User: The target is a DUF2312 domain-containing protein from Rhodobacterales: MSELSNTQKRELIYVSERIKEIAVEKARLEEIRDTLDAGTKDLTESERRQRIYAVERLRRLDDERVEALALRRSYLDDA
The starting nanobody is: EVQLVESGGGLVQAGGFLRLSCELRGSKFKHHSMAWFRQAPGKEREFVAGMGSNGRSVEFVKGRFTISRDNAKSTVYLQMSSLKPEDTAIYFCARAILSSYLRGESDYDYWGRGTQVTVSS

Backbone model:
Amino acid sequence: MSELSNTQKRELIYVSERIKEIAVEKARLEEIRDTLDAGTKDLTESERRQRIYAVERLRRLDDERVEALALRRSYLDDA
Amino acid sequence: EVQLVESGGGLVQAGGFLRLSCELRGSKFKHHSMAWFRQAPGKEREFVAGMGSNGRSVEFVKGRFTISRDNAKSTVYLQMSSLKPEDTAIYFCARAILSSYLRGESDYDYWGRGTQVTVSS
């Protein structure tokens, strides 16, 4: 079995904490998007920009979550 | 130890092209986000391009610079075309643990020494 270096141990902790942070941030952005989508009126310009930001940020968080899970699995397999 | 080694810089005439290379040693390259930054004399270091482990990229030099990666060689590339004198700078390779779209310097924890690119008119 291989052992993790000190750098790798710190990175494992980092990615594990980042996964938790991503979940919290996604929940907040999903609520923003869902609230704006539930309205019956056309969005203002400000609201439209806010929705675009939320959707794009959600996509980036999903990408980061996939990266984080893959890296964590790789470190756990090495340990 | 984690180390980044850039190569491929040099002197080129305006309109020319260069390809920069950066090898990541001592780390799980395929899982990390890689980026190129540049710093011209007297200016702050600025983001040029980045690519995540999933292959998604962001390039700030519109239409002229392309980032790519080769996981088998643990290497990220910056293909530079239609070079202009304003592109003259030291180009640095950087690694972030996660996130392919980060453009702030503080998101990158390992940096190469840099490779000089000089574009003459």
């Amino acid at each position: 079995m291989s052992e993790l270096s000190n750098t790798q141990k710190r990175e494992l902790i980092y990615v594990s904490e980042r996964i938790k942070e991503i979940a919290v941030e996604k929940a907040r952005l999903e609520e923003i998007r869902d609230t704006l989508d539930a309205g019956t009126k056309d969005l203002t310009e400000s609201e439209r920009r806010q929705r675009i930001y939320a959707v794009e940020r959600l996509r980036r968080l999903d990408d980061e979550r996939v990266e984080a899970l893959a890296l964590r699995r790789s470190y756990l397999d090495d340990a | 130890e984690v180390q980044l080694v850039e190569s491929g810089g040099g002197l080129v005439q305006a309109g020319g092209f260069l390809r920069l290379s950066c090898e990541l040693r001592g780390s799980k390259f395929k899982h990390h986000s890689m980026a190129w930054f540049r710093q011209a004399p007297g200016k702050e270091r600025e983001f040029v391009a980045g690519m995540g482990s999933n292959g998604r990229s962001v390039e700030f030099v519109k239409g002229r610079f392309t980032i790519s990666r080769d996981n088998a060689k643990s290497t990220v590339y910056l293909q530079m075309s239609s070079l202009k004198p304003e592109d003259t700078a030291i180009y640095f390779c950087a690694r972030a643990i996660l996130s392919s779209y980060l453009r702030g310097e503080s998101d990158y924890d390992y940096w190469g020494r840099g490779t000089q690119v000089t574009v003459s008119s």
Where do they meet?

Reply: On a helical face of the target, spanning T7 to R18 and R57 to D78. The nanobody's CDR3 lies against target E11, Y14, V15, R18 and several residues from R59 to A68. CDR1 meets target A70, L71, S74, Y75 and D78, while R56 in CDR2 forms a salt bridge with target D63. Numbering runs sequentially along each chain, without an antibody scheme. All structures and outcomes here are computed, and none is measured.

User: With that nanobody as the template, what does S53R+Y101R do?

Reply: It is predicted to impair binding severely, and the model cannot place the variant reliably. In the template, S53 in CDR2 grazes target E67, while Y101 in CDR3 hydrogen-bonds to target R59 and D63 and rests against R60. An arginine at 101 might be repelled by those target arginines, though either swap could be responsible.

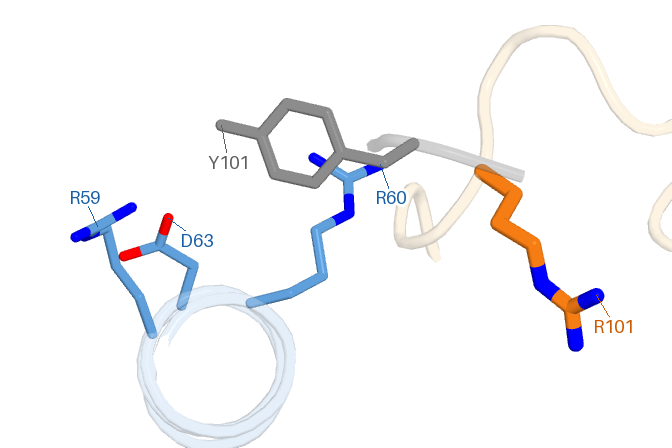
Y101R beside target R59, R60 and D63, with the old side chain gray, the new one orange and target residues blue. Throughout, dashed lines are the polar contacts of just the one model drawn; only those that persist from model to model count as bonds in the text.

User: What about S33P+I97L?

Reply: This variant is more likely to bind, by the model, and becomes the template. In CDR1, proline sits against target E67, which serine only brushed. In CDR3, leucine keeps isoleucine's contacts with target E11 and Y14 and adds V15 and L71. Nanobody S53 also settles against E67, while K28 loses target L71 and L98 loses target Y14. A closer nonpolar fit may explain the gain, but the swaps share the credit.

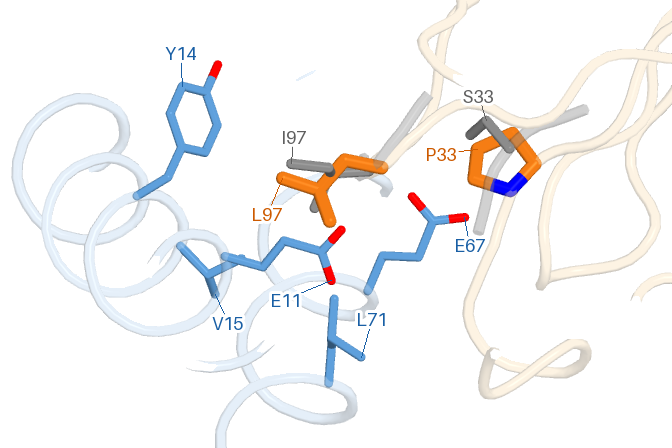
I97L and S33P with target E11, Y14, V15, E67 and L71.

User: How does K28L+S99D fare?

Reply: It is expected to reduce affinity sharply, leaving no dependable docked structure. The template's K28, in CDR1, forms a salt bridge with target D78, hydrogen-bonds to S74 and leans on Y75. Leucine cannot make those polar bonds. In CDR3, S99 lies by target E64 and makes a backbone hydrogen bond to E67, so aspartate would probably face repulsion.

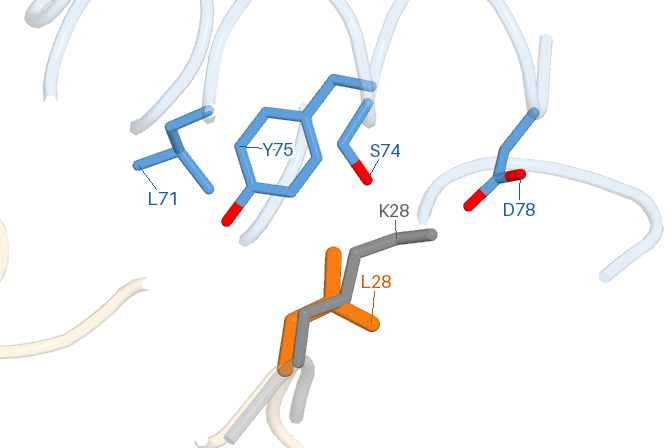
K28L with target L71, S74, Y75 and D78.

User: And P33A+L97F?

Reply: The model rates it less likely to bind. Alanine gives up proline's contact with target E67. Phenylalanine touches the same target residues as leucine, but neighboring L98 loses target V15, while nanobody K28 regains target L71. The missing proline contact or the bulkier ring could be the cost.

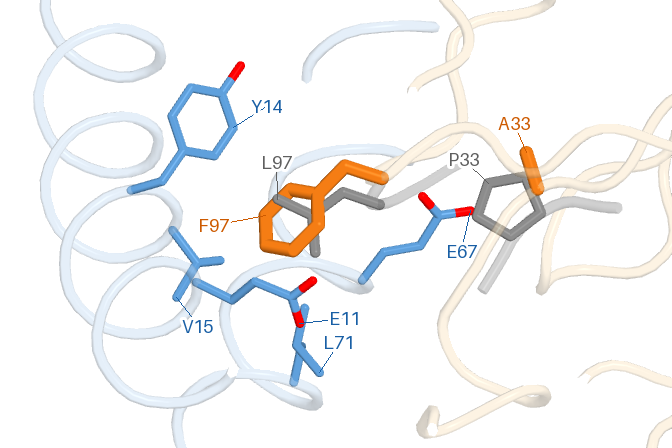
L97F and P33A with target E11, Y14, V15, E67 and L71.

User: What happens with K28N+Y110D?

Reply: Predicted binding is badly impaired, and the variant's position is uncertain. Asparagine is shorter than lysine and uncharged, so it cannot keep the salt bridge to target D78. Y110 in CDR3 only skims target T7 and E11, and aspartate there could put a negative charge near that glutamate.

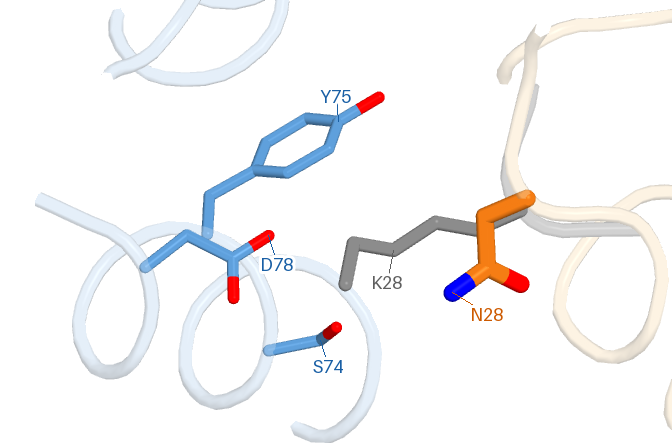
K28N laid onto the template's pose, with target S74, Y75 and D78.

User: What does L97F+L98F do?

Reply: It is far less likely to bind, by the model, which finds no convincing arrangement. The template's L98 nestles among target V15, R18, E64, E67 and A68, next to where L97 sits. Two adjacent rings may be too bulky for that space.

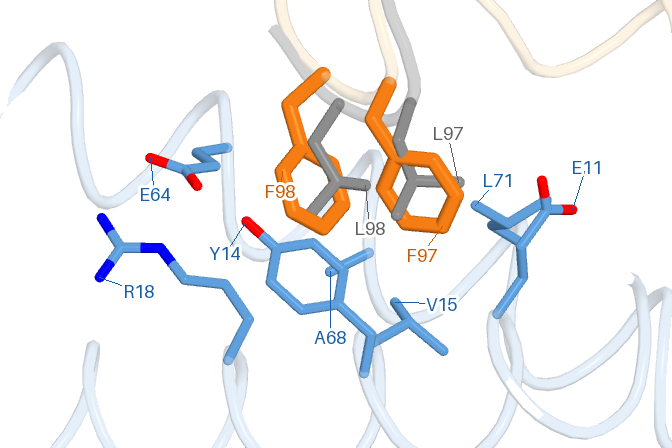
L98F and L97F with target E11, Y14, V15, R18, E64, A68 and L71.

User: And Y101H alone?

Reply: Expected affinity is about unchanged, so the template stays. Tyrosine rests against target R60 and hydrogen-bonds to D63, whereas histidine only brushes R57 and R60. That suggests the tyrosine's contacts contribute little overall.

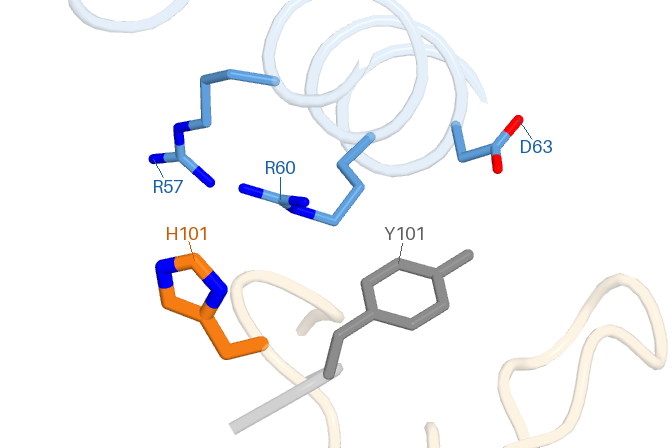
Y101H with target R57, R60 and D63.

User: How about H31Y+S100R?

Reply: This pair is predicted to improve binding and is carried forward. In CDR1, tyrosine covers target A70, L71 and S74 as histidine did, perhaps more fully. In CDR3, serine had no lasting contact, but arginine hydrogen-bonds to target Y14, despite lying near the positive R18. Nanobody Y101 loses its hydrogen bond to target D63. Either swap could supply the gain.

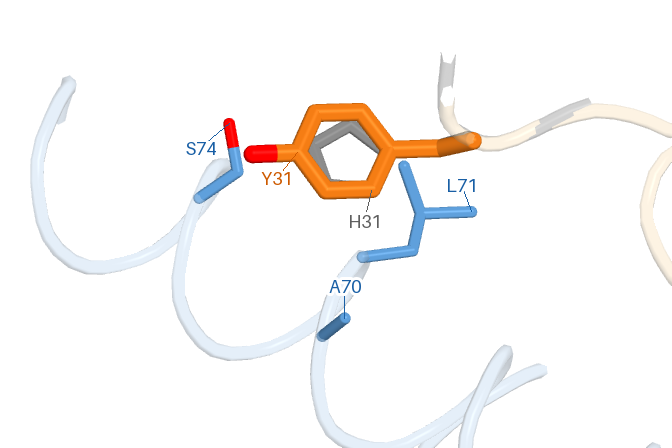
H31Y with target A70, L71 and S74.

User: What comes of L98T+S99D?

Reply: A large reduction in affinity is expected. Threonine hydrogen-bonds to target E64 and still touches A68, but loses leucine's contacts with V15, R18 and E67. Aspartate forfeits serine's hydrogen bonds to target E67 and just grazes E64. In CDR2, S53 loses its backbone bond to E67, and R56 slips off target R59. Lost nonpolar contact and charge repulsion may both contribute.

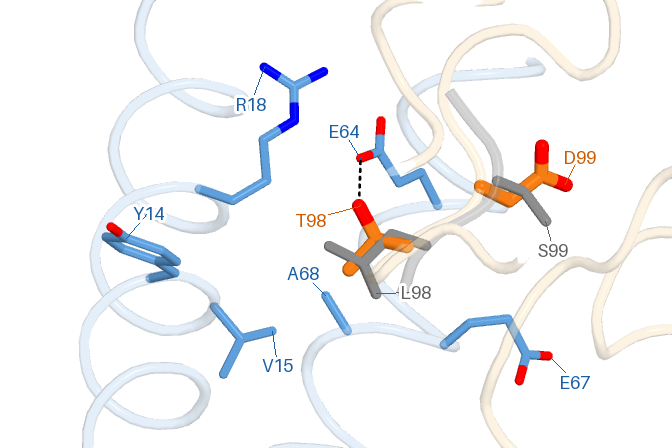
L98T and S99D with target Y14, V15, R18, E64, E67 and A68.

User: And R95W+S99E?

Reply: By the model, this variant is much less likely to bind, and it has no trustworthy placement. Tryptophan removes the salt bridge from R95, in CDR3, to target E11. Glutamate puts a negative charge where serine bonded to target E67. Both changes seem ill suited to these acidic partners.

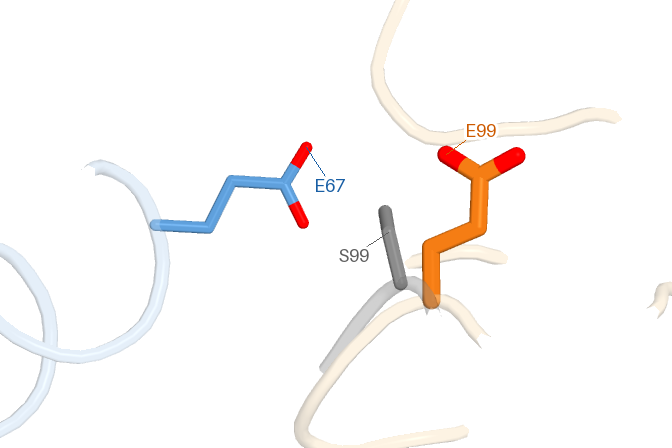
S99E with target E67.

User: What does S99A+D109G give?

Reply: It is predicted to impair binding. Alanine keeps the backbone hydrogen bond to target E67 but lacks the hydroxyl for the side-chain bond, and nanobody R56 loses contact with target R59. Glycine removes a negative charge near target E11, which might help, but could also loosen CDR3. The two effects cannot be separated.

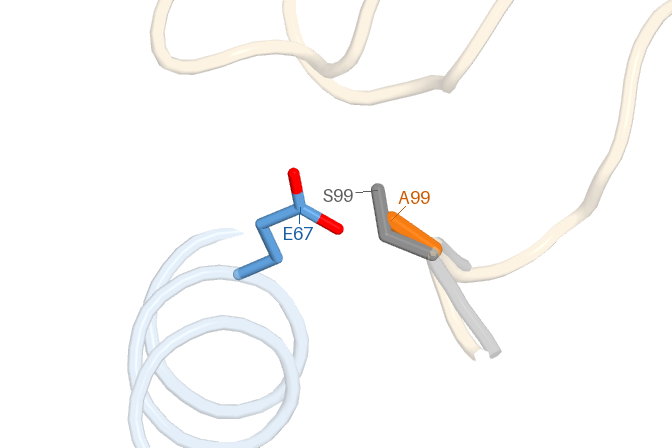
S99A with target E67.

User: What about Y101N?

Reply: It is expected to enhance affinity, and the variant becomes the template. By now tyrosine only brushes target R57 and R60. Asparagine makes no lasting target contact, and nanobody R56 loses its contact with target R59, so the contacts do not explain the gain.

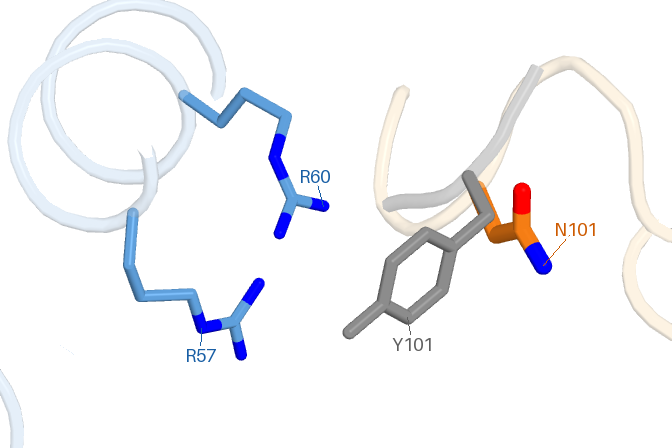
Y101N with target R57 and R60.

User: How does K28R+P33K turn out?

Reply: The prediction is severely impaired binding, with no well-defined complex. Arginine keeps the charge that pairs with target D78 but changes its shape and reach. Lysine could in principle pair with target E67, yet it replaces the compact proline ring lying there. Suitable charges appear insufficient, though the fault could lie with either swap.

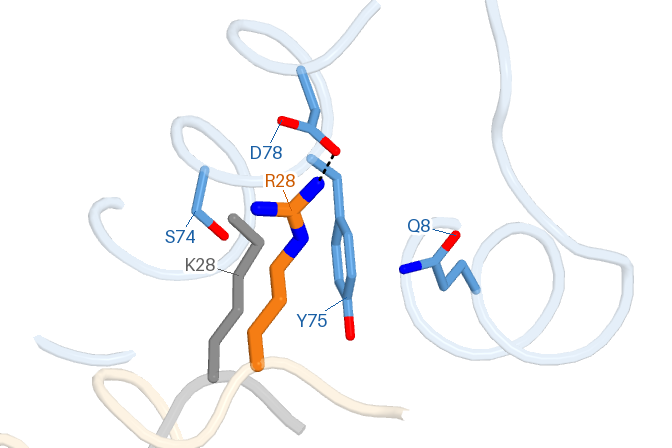
K28R with target Q8, S74, Y75 and D78.

User: And P33N+L98Y?

Reply: The model makes this one far less likely to bind. Asparagine loses proline's contact with target E67. Tyrosine hydrogen-bonds to target E64 but abandons V15, R18, E67 and A68, as if too large for leucine's place. Nanobody R100 gains a salt bridge to E64, but K28 loses its hydrogen bond to target S74, H32 its contact with target L71, and S53 its backbone bond to E67.

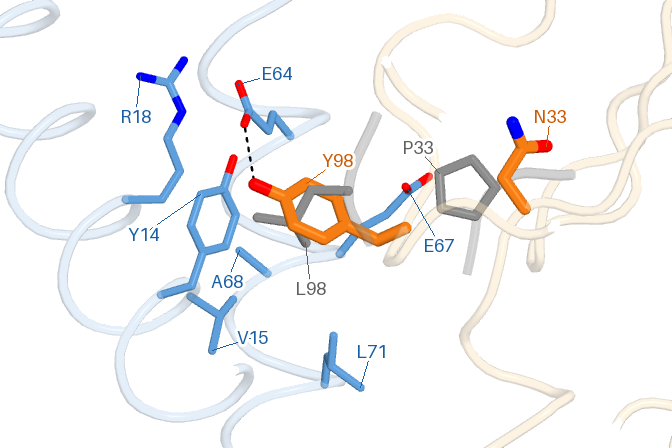
L98Y and P33N with target Y14, V15, R18, E64, E67, A68 and L71.

User: What is the effect of L97Y+R100L?

Reply: Affinity is expected to fall steeply, and the model cannot settle on a binding position. Tyrosine brings bulk and a hydroxyl to where leucine meets target V15 and L71. The template's R100 lies along target R18 and E64 and hydrogen-bonds to Y14, a bond leucine cannot make. Either change could matter.

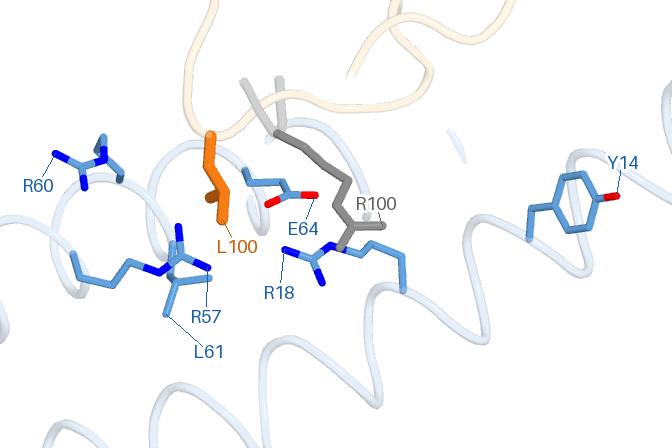
R100L with target Y14, R18, R57, R60, L61 and E64.

User: And Y110L by itself?

Reply: It is less likely to bind, by the model. Tyrosine only skims target T7 and E11, and leucine has no stable target contact. Further along the interface, nanobody L97 loses target V15 and L71, and L98 loses V15. The ring may therefore help hold CDR3 in shape.

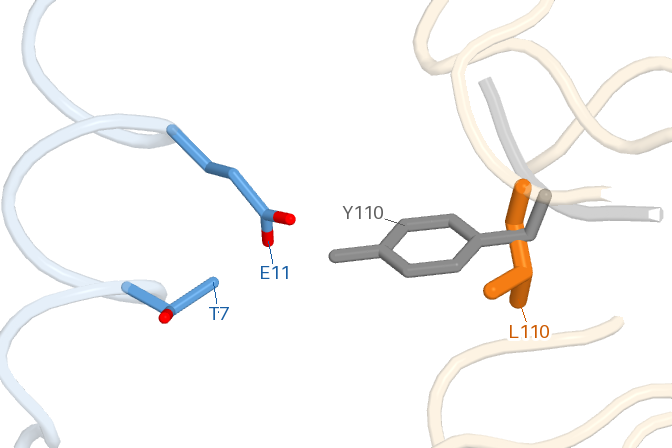
Y110L with target T7 and E11.

User: What does R100Y do?

Reply: The swap is predicted to impair binding. Tyrosine hydrogen-bonds to target R57 and rests against R57 and L61, giving up arginine's contacts with Y14, R18 and E64. Those seem the more valuable partners, even with the like charge of R18 nearby.

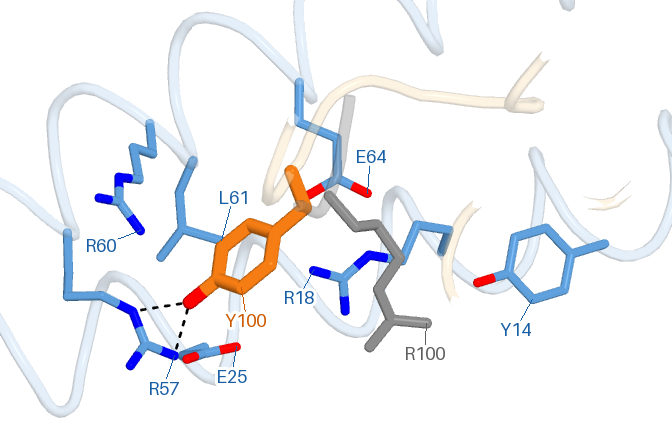
R100Y with target Y14, R18, E25, R57, R60, L61 and E64.

User: Which design is best overall?

Reply: The template carrying H31Y+S33P+I97L+S100R+Y101N. By the model, it is far more likely to bind than the starting nanobody, and its interface is predicted with confidence.

Its sequence is: EVQLVESGGGLVQAGGFLRLSCELRGSKFKYHPMAWFRQAPGKEREFVAGMGSNGRSVEFVKGRFTISRDNAKSTVYLQMSSLKPEDTAIYFCARALLSRNLRGESDYDYWGRGTQVTVSS

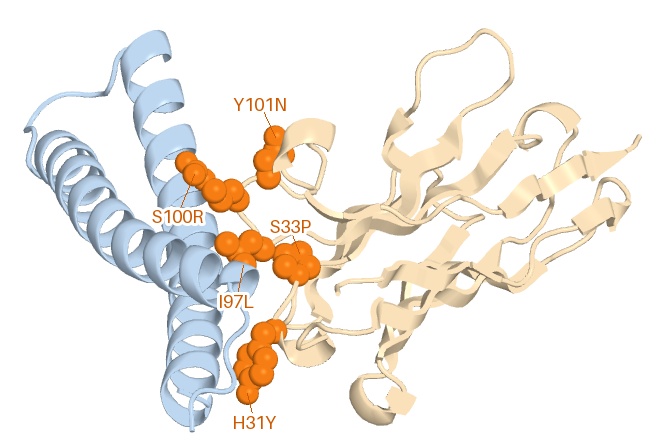
The final complex, with the target pale blue, the nanobody pale orange and side chains that differ from the start as orange spheres.

User: What does this target want from a binder?

Reply: The predictions favor leucines at nanobody positions 97 and 98, covering the patch around target Y14, V15, A68 and L71. Beside them, they favor small polar or compact residues at target E67: S53 and S99 for hydrogen bonds, and P33 for close contact. Nanobody Y31 and H32 lay their rings against target L71.

Around that center, the best design pairs positive side chains with target acids: K28 with D78, R56 with D63 and R95 with E11. The predictions also prefer arginine to tyrosine at 100, where it reaches target Y14, asparagine to tyrosine at 101, and tyrosine to leucine at 110, perhaps for loop support.

They argue against aromatic rings at 97 or 98, threonine at 98, acidic residues at 99, and replacing K28 or P33. Those warnings all come from paired swaps, so each is less certain than the single-swap results at 100, 101 and 110.